Researcher: What surface does this minibinder cover on the C-terminal domain-containing protein of the Tdi1 T6SS immunity type from Cupriavidus?

Target sequence: MSELNLEFSLSQNKSATDLGFPAGNRVGQIVLSVLDSGKSYVILDVEWNLDELVGWFKDNKSHMEKESLPTFVQWCGSIHRSIETTYENFDAYLDEQLDELFEYRRRHEICFGMRGVKIPAIYIGIGELGSEVSGERNGVRFCYAVDLKAFLGRLAN

Starting binder: MKSARKLYYLVLDAFRDFLADVIQNYPPEERKEIMENGEVIYASFIVAEAKKTGVEFTAEDYEKYLDELQELTNEYLR

A model of the two together, with the target as the first chain:
Amino acid sequence: MSELNLEFSLSQNKSATDLGFPAGNRVGQIVLSVLDSGKSYVILDVEWNLDELVGWFKDNKSHMEKESLPTFVQWCGSIHRSIETTYENFDAYLDEQLDELFEYRRRHEICFGMRGVKIPAIYIGIGELGSEVSGERNGVRFCYAVDLKAFLGRLAN
Amino acid sequence: MKSARKLYYLVLDAFRDFLADVIQNYPPEERKEIMENGEVIYASFIVAEAKKTGVEFTAEDYEKYLDELQELTNEYLR
């Protein structure tokens, strides 16, 4: 099991109020990484409002720890790949099923925690092999088994 | 097989990217004004994707998706 880590560096160039956030919010460089077998792999490196992202994690903590993919979604090795495959074949699904999948994405896809950031989809949740983070960076797919309870517990502080 | 609802989901990620650009490039007071006149923007996303996929949609479908995109916009620009 790998370790999911979040690191933050306060921006020298942008303030929260410049982006329309309350003055107490922390805007800066957010780096999400996975420590796997002694090596650190960056999966996200963006500039945004840390407090918004942390708030989104807190609001969705229970779902990230407990909610599985909608049952109609066929497992393809990761949450990310399973969702990607569903959209590649979406003519095979009912509109109601796709609505259910979209609501899952709102709770598990990290870009919904960062409104002003354009990134490929990254998911955090419970897959068939346990807690994972999966997505794509620079055209390369990834999936790491991670201790989500430990990660989300650290953010609660 | 192809539905107007599926067309909506095909454009959704591109529209979120557009909202991210609005947030990054405009101060808060300008964002809502840009998006209040955004029916052409919503329509251009849907029409472009409909041409690519061959999906037909009704005026009623169009009105529903415009409302849903406006709700997403309000959530993002809150």

Modeller: The binder's first helix lies along a helical face of the target, where Phe90, Leu98 and Phe102 are flanked by Asp95, Asp99 and Arg105, and continues over the loop from Arg115 to Lys118. Its second helix reaches the target's Leu19 and Gly20, and its third meets Arg106 and Arg115. All structures and effects on binding here come from computation, with no experiment behind them.

Researcher: What happens with M1Q at the binder's N-terminus, R16V in helix 1 and R31I in helix 2?

Modeller: Predicted affinity falls sharply. Arg31 hydrogen-bonds to the backbone of the target's Leu19, which an isoleucine side chain cannot do. Val16 gives up arginine's contact with the target's Cys111 and only grazes Phe112, while Gln1 loses a faint contact near Asp91. The binder's Gln24 also loses its bond to the target's Gly116. The blame cannot be assigned to one edit.

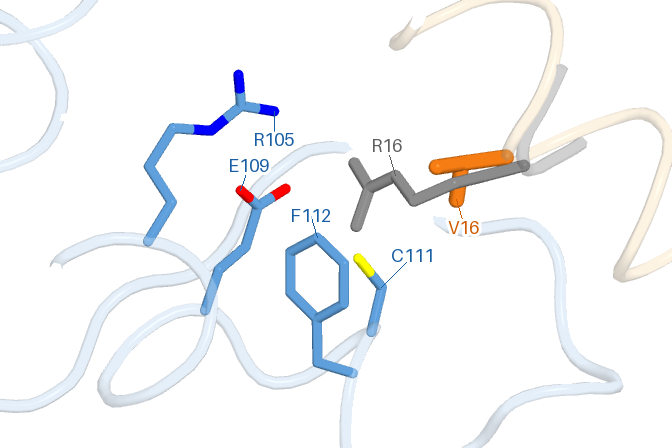
R16V beside the target's Arg105, Glu109, Cys111 and Phe112, with the old side chain gray, the new one orange and target residues blue. Here and below, any dashes link polar atoms that lie close in one sampled model; the description keeps to bonds found in a majority of the models.

Researcher: And R31P alone, on the starting design?

Modeller: That mutant ranks far lower. The bond to the target's Leu19 backbone disappears again, despite small contact gains elsewhere. Both replacements lack a side-chain donor, suggesting that this bond matters, although proline may also distort the helix.

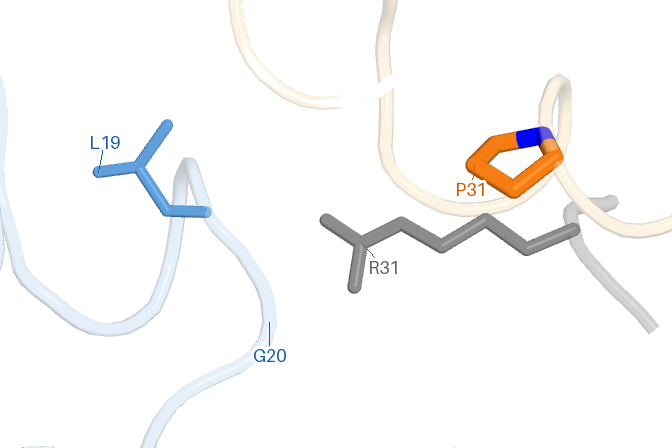
R31P with the target's Leu19 and Gly20.

Researcher: How about A43L in helix 2 with E71D and T73A in helix 3?

Modeller: The combination is computed to be favorable and becomes the running best. None of these positions touches the target consistently, before or after, so contacts do not explain the gain. An effect on the binder's own fold is possible.

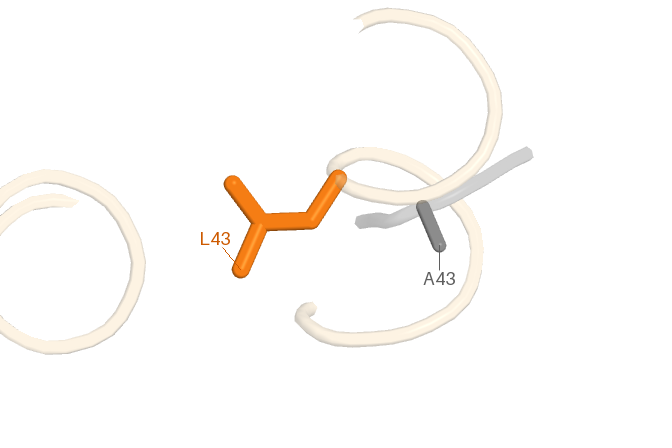
A43L, with no target residue near enough to be drawn.

Researcher: Keeping those, what do Y9F in helix 1 and P28A in helix 2 do?

Modeller: The modelled interface deteriorates greatly. Phe9 still lies against the target's Leu98, Asp99 and Phe102, but it has no hydroxyl to bond to Asp99, and it loses touch with Phe90. Ala28 gives up the contacts that proline's ring makes with the target's Leu19 and Gly20. Either loss could matter.

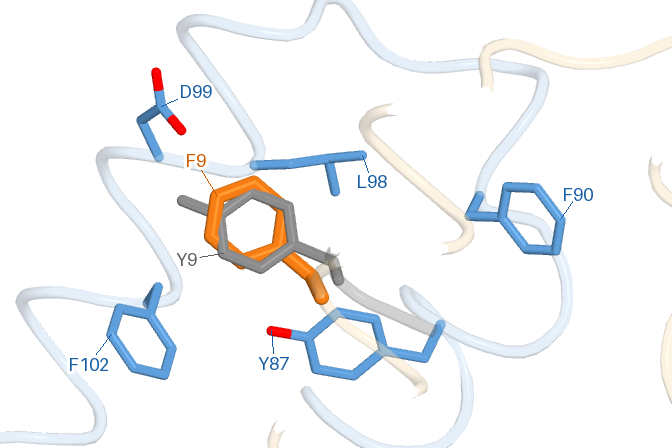
Y9F among the target's Phe90, Leu98, Asp99 and Phe102.

Researcher: What about S3L in the N-terminal loop, with L12M and D13E in helix 1?

Modeller: Together they are predicted to impair binding severely. Met12 keeps the contact with the target's Phe102, and Glu13 keeps the salt bridge to Arg105. Leu3, however, cannot replace serine's hydrogen bond to the target's Asp95. The binder's Lys6 also lets go of Tyr93 and Leu98, while its Lys2 and Arg5 find new contacts. A rearranged N-terminal end is a plausible cause, though no edit is isolated.

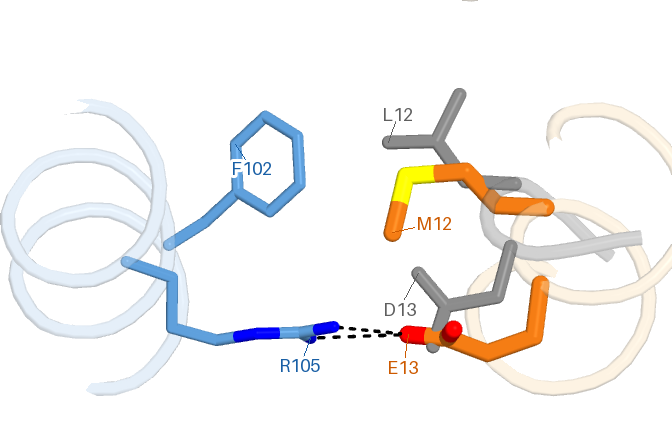
L12M and D13E with the target's Phe102 and Arg105.

Researcher: How does P28N fare by itself?

Modeller: It is computed to be strongly unfavorable. Where proline rests against the target's Leu19 and Gly20, asparagine merely brushes Gly20. A hydrogen bond gained between the binder's Gln24 and the target's Lys14 does not compensate. Alanine loses these contacts too, so proline's compact, rigid ring probably suits this spot near the start of helix 2.

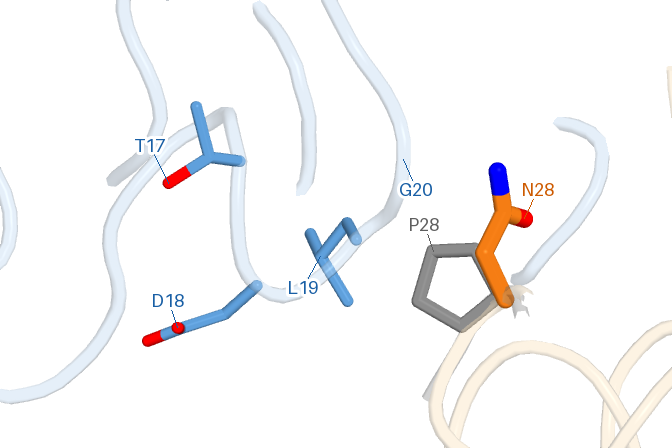
P28N beside the target's Thr17, Asp18, Leu19 and Gly20.

Researcher: And K2L in the N-terminal loop with F45R in helix 2?

Modeller: Predicted affinity rises, and both edits join the running best. Leu2 settles against the target's Asp91, which lysine hardly reaches. Position 45 stays clear of the target, and the binder's Arg16 and Ile23 lose contact with Cys111 and Arg115, respectively. The closer fit at position 2 may help, but its share cannot be separated from that of F45R.

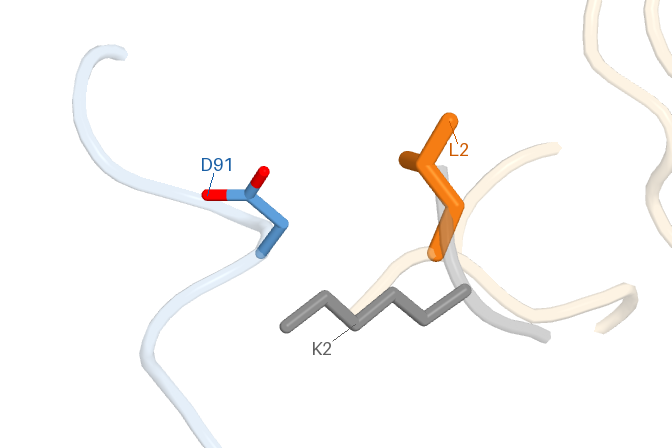
K2L next to the target's Asp91.

Researcher: From there, what follows from Y9R and A20L in helix 1, plus R78V at the C-terminus?

Modeller: The mutant ranks much lower, and its placement on the target is too uncertain to describe new contacts. In the running best, Tyr9 covers the target's Phe90, Leu98 and Phe102 and bonds to Asp99. Ala20 sits against Gly116 and Lys118, and Arg78 only skims Arg115. A charge in the hydrophobic patch or extra bulk against the loop could each be disruptive.

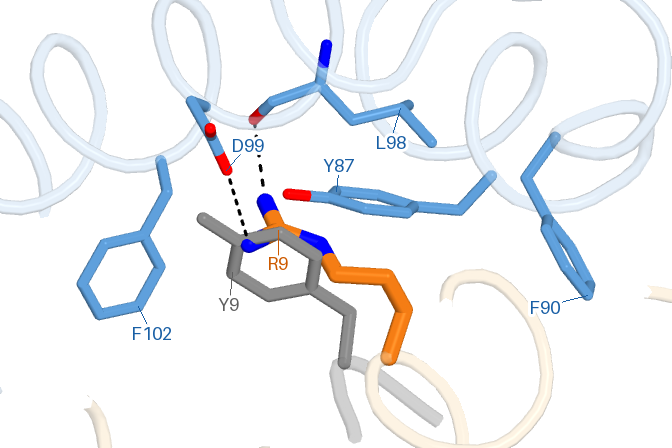
Y9R with the target's Phe90, Leu98, Asp99 and Phe102.

Researcher: What if helix 1 takes R5Y and Y9W?

Modeller: Predicted affinity drops steeply, with no reliable bound arrangement. Tyrosine cannot reproduce Arg5's salt bridge to the target's Asp99, and tryptophan is bulkier than Tyr9 and lacks its hydroxyl. These mutants suggest that position 9 needs both tyrosine's ring and its hydroxyl, but every replacement there comes with other edits.

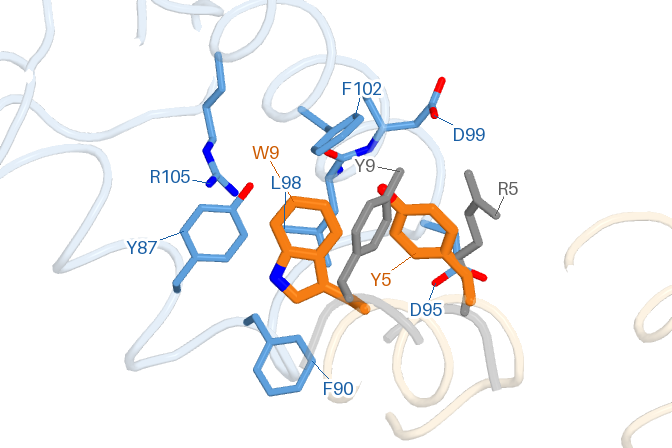
Y9W and R5Y with the target's Phe90, Asp95, Leu98, Asp99 and Phe102.

Researcher: How about S3E near the N-terminus, with L72P and Y76W in helix 3?

Modeller: This set is computed to be highly unfavorable, and the binder's position is uncertain. Glu3 would put a negative charge where serine bonds to the target's Asp95. Proline could break the helix where Leu72 lightly touches the target's Arg106, and tryptophan could upset Tyr76's contact and backbone bond with Arg115. Any of these might contribute.

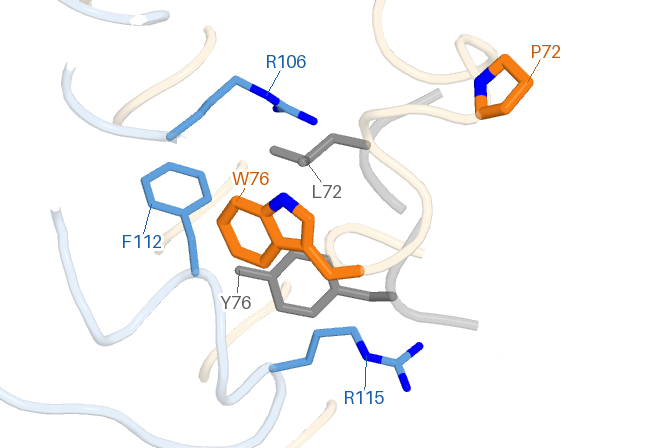
Y76W and L72P, laid onto the earlier design's pose, with the target's Arg106, Phe112 and Arg115.

Researcher: And L72T alone, in that same helix?

Modeller: The modelled interface improves, making this the running best. Threonine drops leucine's marginal contact with the target's Arg106, so the benefit looks indirect. The binder's Glu75 gains a salt bridge and close contact with Arg115, and its Ala20 trades Lys118 for Val117. These gains apparently outweigh losing the binder's Tyr76 backbone bond to Arg115 and its Arg16 salt bridge to Glu109. The smaller side chain may let helix 3 sit differently.

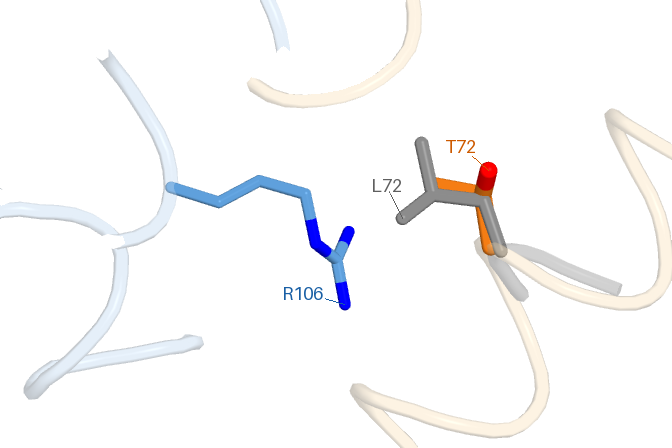
L72T near the target's Arg106.

Researcher: With Thr72 in place, what does L10M do in helix 1?

Modeller: Predicted affinity is essentially unchanged, and the running best keeps leucine. Both side chains lie against the target's Phe90, as expected for hydrophobic residues of similar size.

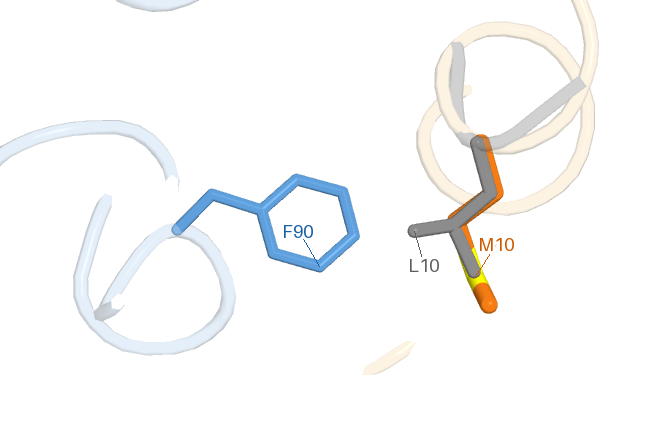
L10M against the target's Phe90.

Researcher: What about K6R, a turn earlier in the helix?

Modeller: It is predicted to impair binding. Arginine keeps lysine's contacts with the target's Phe90 and Leu98, the bond to Tyr93's backbone and the salt bridge to Asp95. At Asp91 it exchanges packing for a hydrogen bond to the backbone. The contacts give no clear reason for the decline, though the slimmer lysine may fit better.

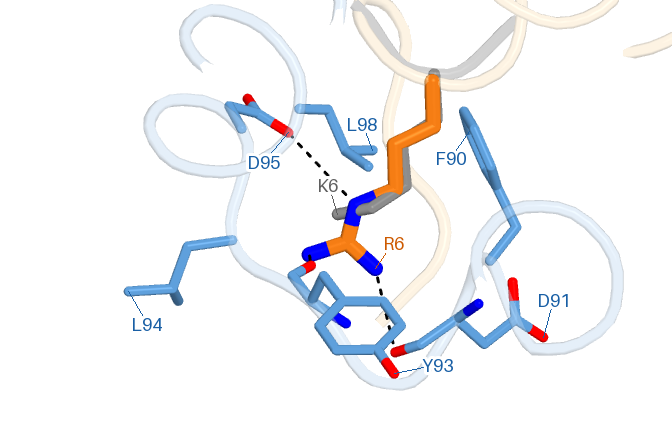
K6R among the target's Phe90, Asp91, Tyr93, Asp95 and Leu98.

Researcher: And L10A and D17N in helix 1, with Y76F in helix 3?

Modeller: The mutant ranks about level with the running best, which stays as it is. Ala10 scarcely reaches the target's Phe90, while Asn17 keeps Lys118 and adds contact with Ile119, including a bond to its backbone. Phe76 loses the target's Gly116 but regains the backbone bond to Arg115, and the binder's Glu75 swaps its Arg115 salt bridge for a backbone bond. Gains and losses may cancel.

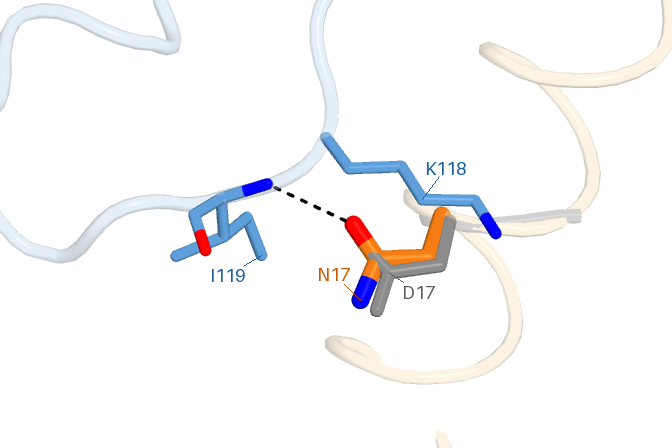
D17N with the target's Lys118 and Ile119.

Researcher: How does R5V fare in helix 1?

Modeller: Predicted affinity falls. Valine still touches the target's Asp95 but cannot form the salt bridge to Asp99, and the binder's Lys6 loses its bridge to Asp95 as well. This acidic patch seems to favor a long, positive side chain, which also fits the R5Y result.

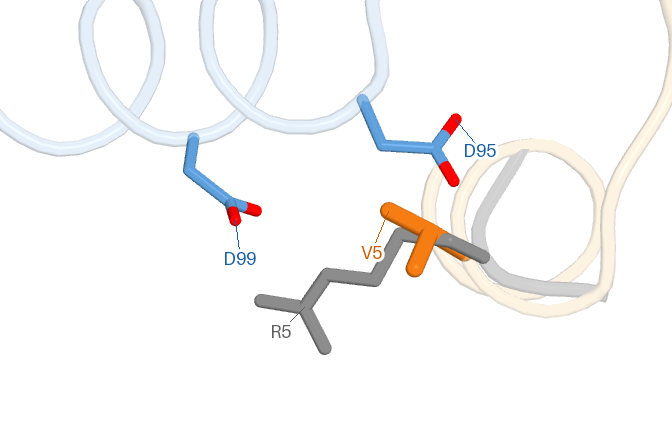
R5V beside the target's Asp95 and Asp99.

Researcher: And D21E, further along that helix?

Modeller: The modelled interface holds roughly steady, so Asp21 stays. Glutamate keeps the salt bridge to the target's Lys118 while losing the close packing against it. Charge appears to matter more than length here.

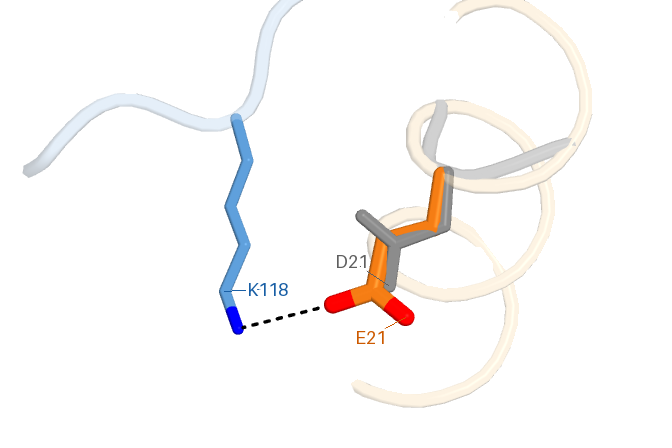
D21E with the target's Lys118.

Researcher: Which design is best overall?

Modeller: The one carrying K2L, A43L, F45R, E71D, L72T and T73A. It ranks far higher than the start, and its predicted interface is confident.

Final binder: MLSARKLYYLVLDAFRDFLADVIQNYPPEERKEIMENGEVIYLSRIVAEAKKTGVEFTAEDYEKYLDELQDTANEYLR

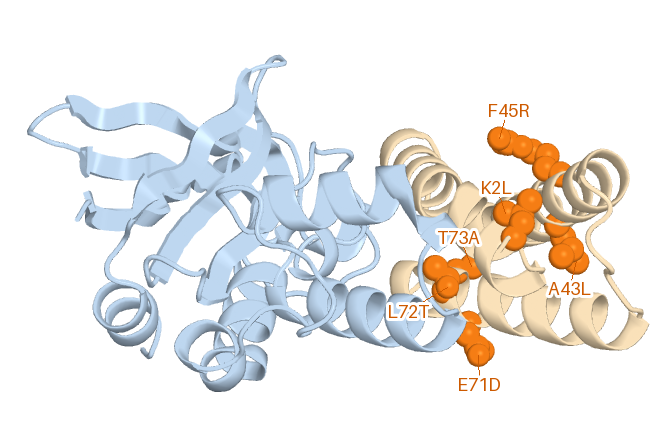
The final complex, with the target pale blue, the binder pale orange and the side chains that differ from the start as orange spheres.

Researcher: What does this target want from a binder?

Modeller: The predictions favor keeping the central contacts and adjusting their surroundings. At the target's acidic Asp95 and Asp99, that means arginine at binder position 5, lysine at 6 and probably a small hydrogen-bonding serine at 3. The patch of Phe90, Leu98 and Phe102 is covered by Tyr9 and hydrophobic residues at 10 and 12, with leucine or methionine serving at 10. The target's basic residues pair with acids: binder position 13 with Arg105, 21 with Lys118, and 75 with Arg106 and Arg115. Pro28 and the hydrogen-bond donor Arg31 hold the Leu19 loop, and threonine is preferred to leucine at 72.

Single edits argue against replacing Pro28 with asparagine, Arg31 with proline, Arg5 with valine or even Lys6 with arginine. Combined edits suggest, less firmly, avoiding replacements for Ser3 or Tyr9, bulk at 20 and proline within helix 3.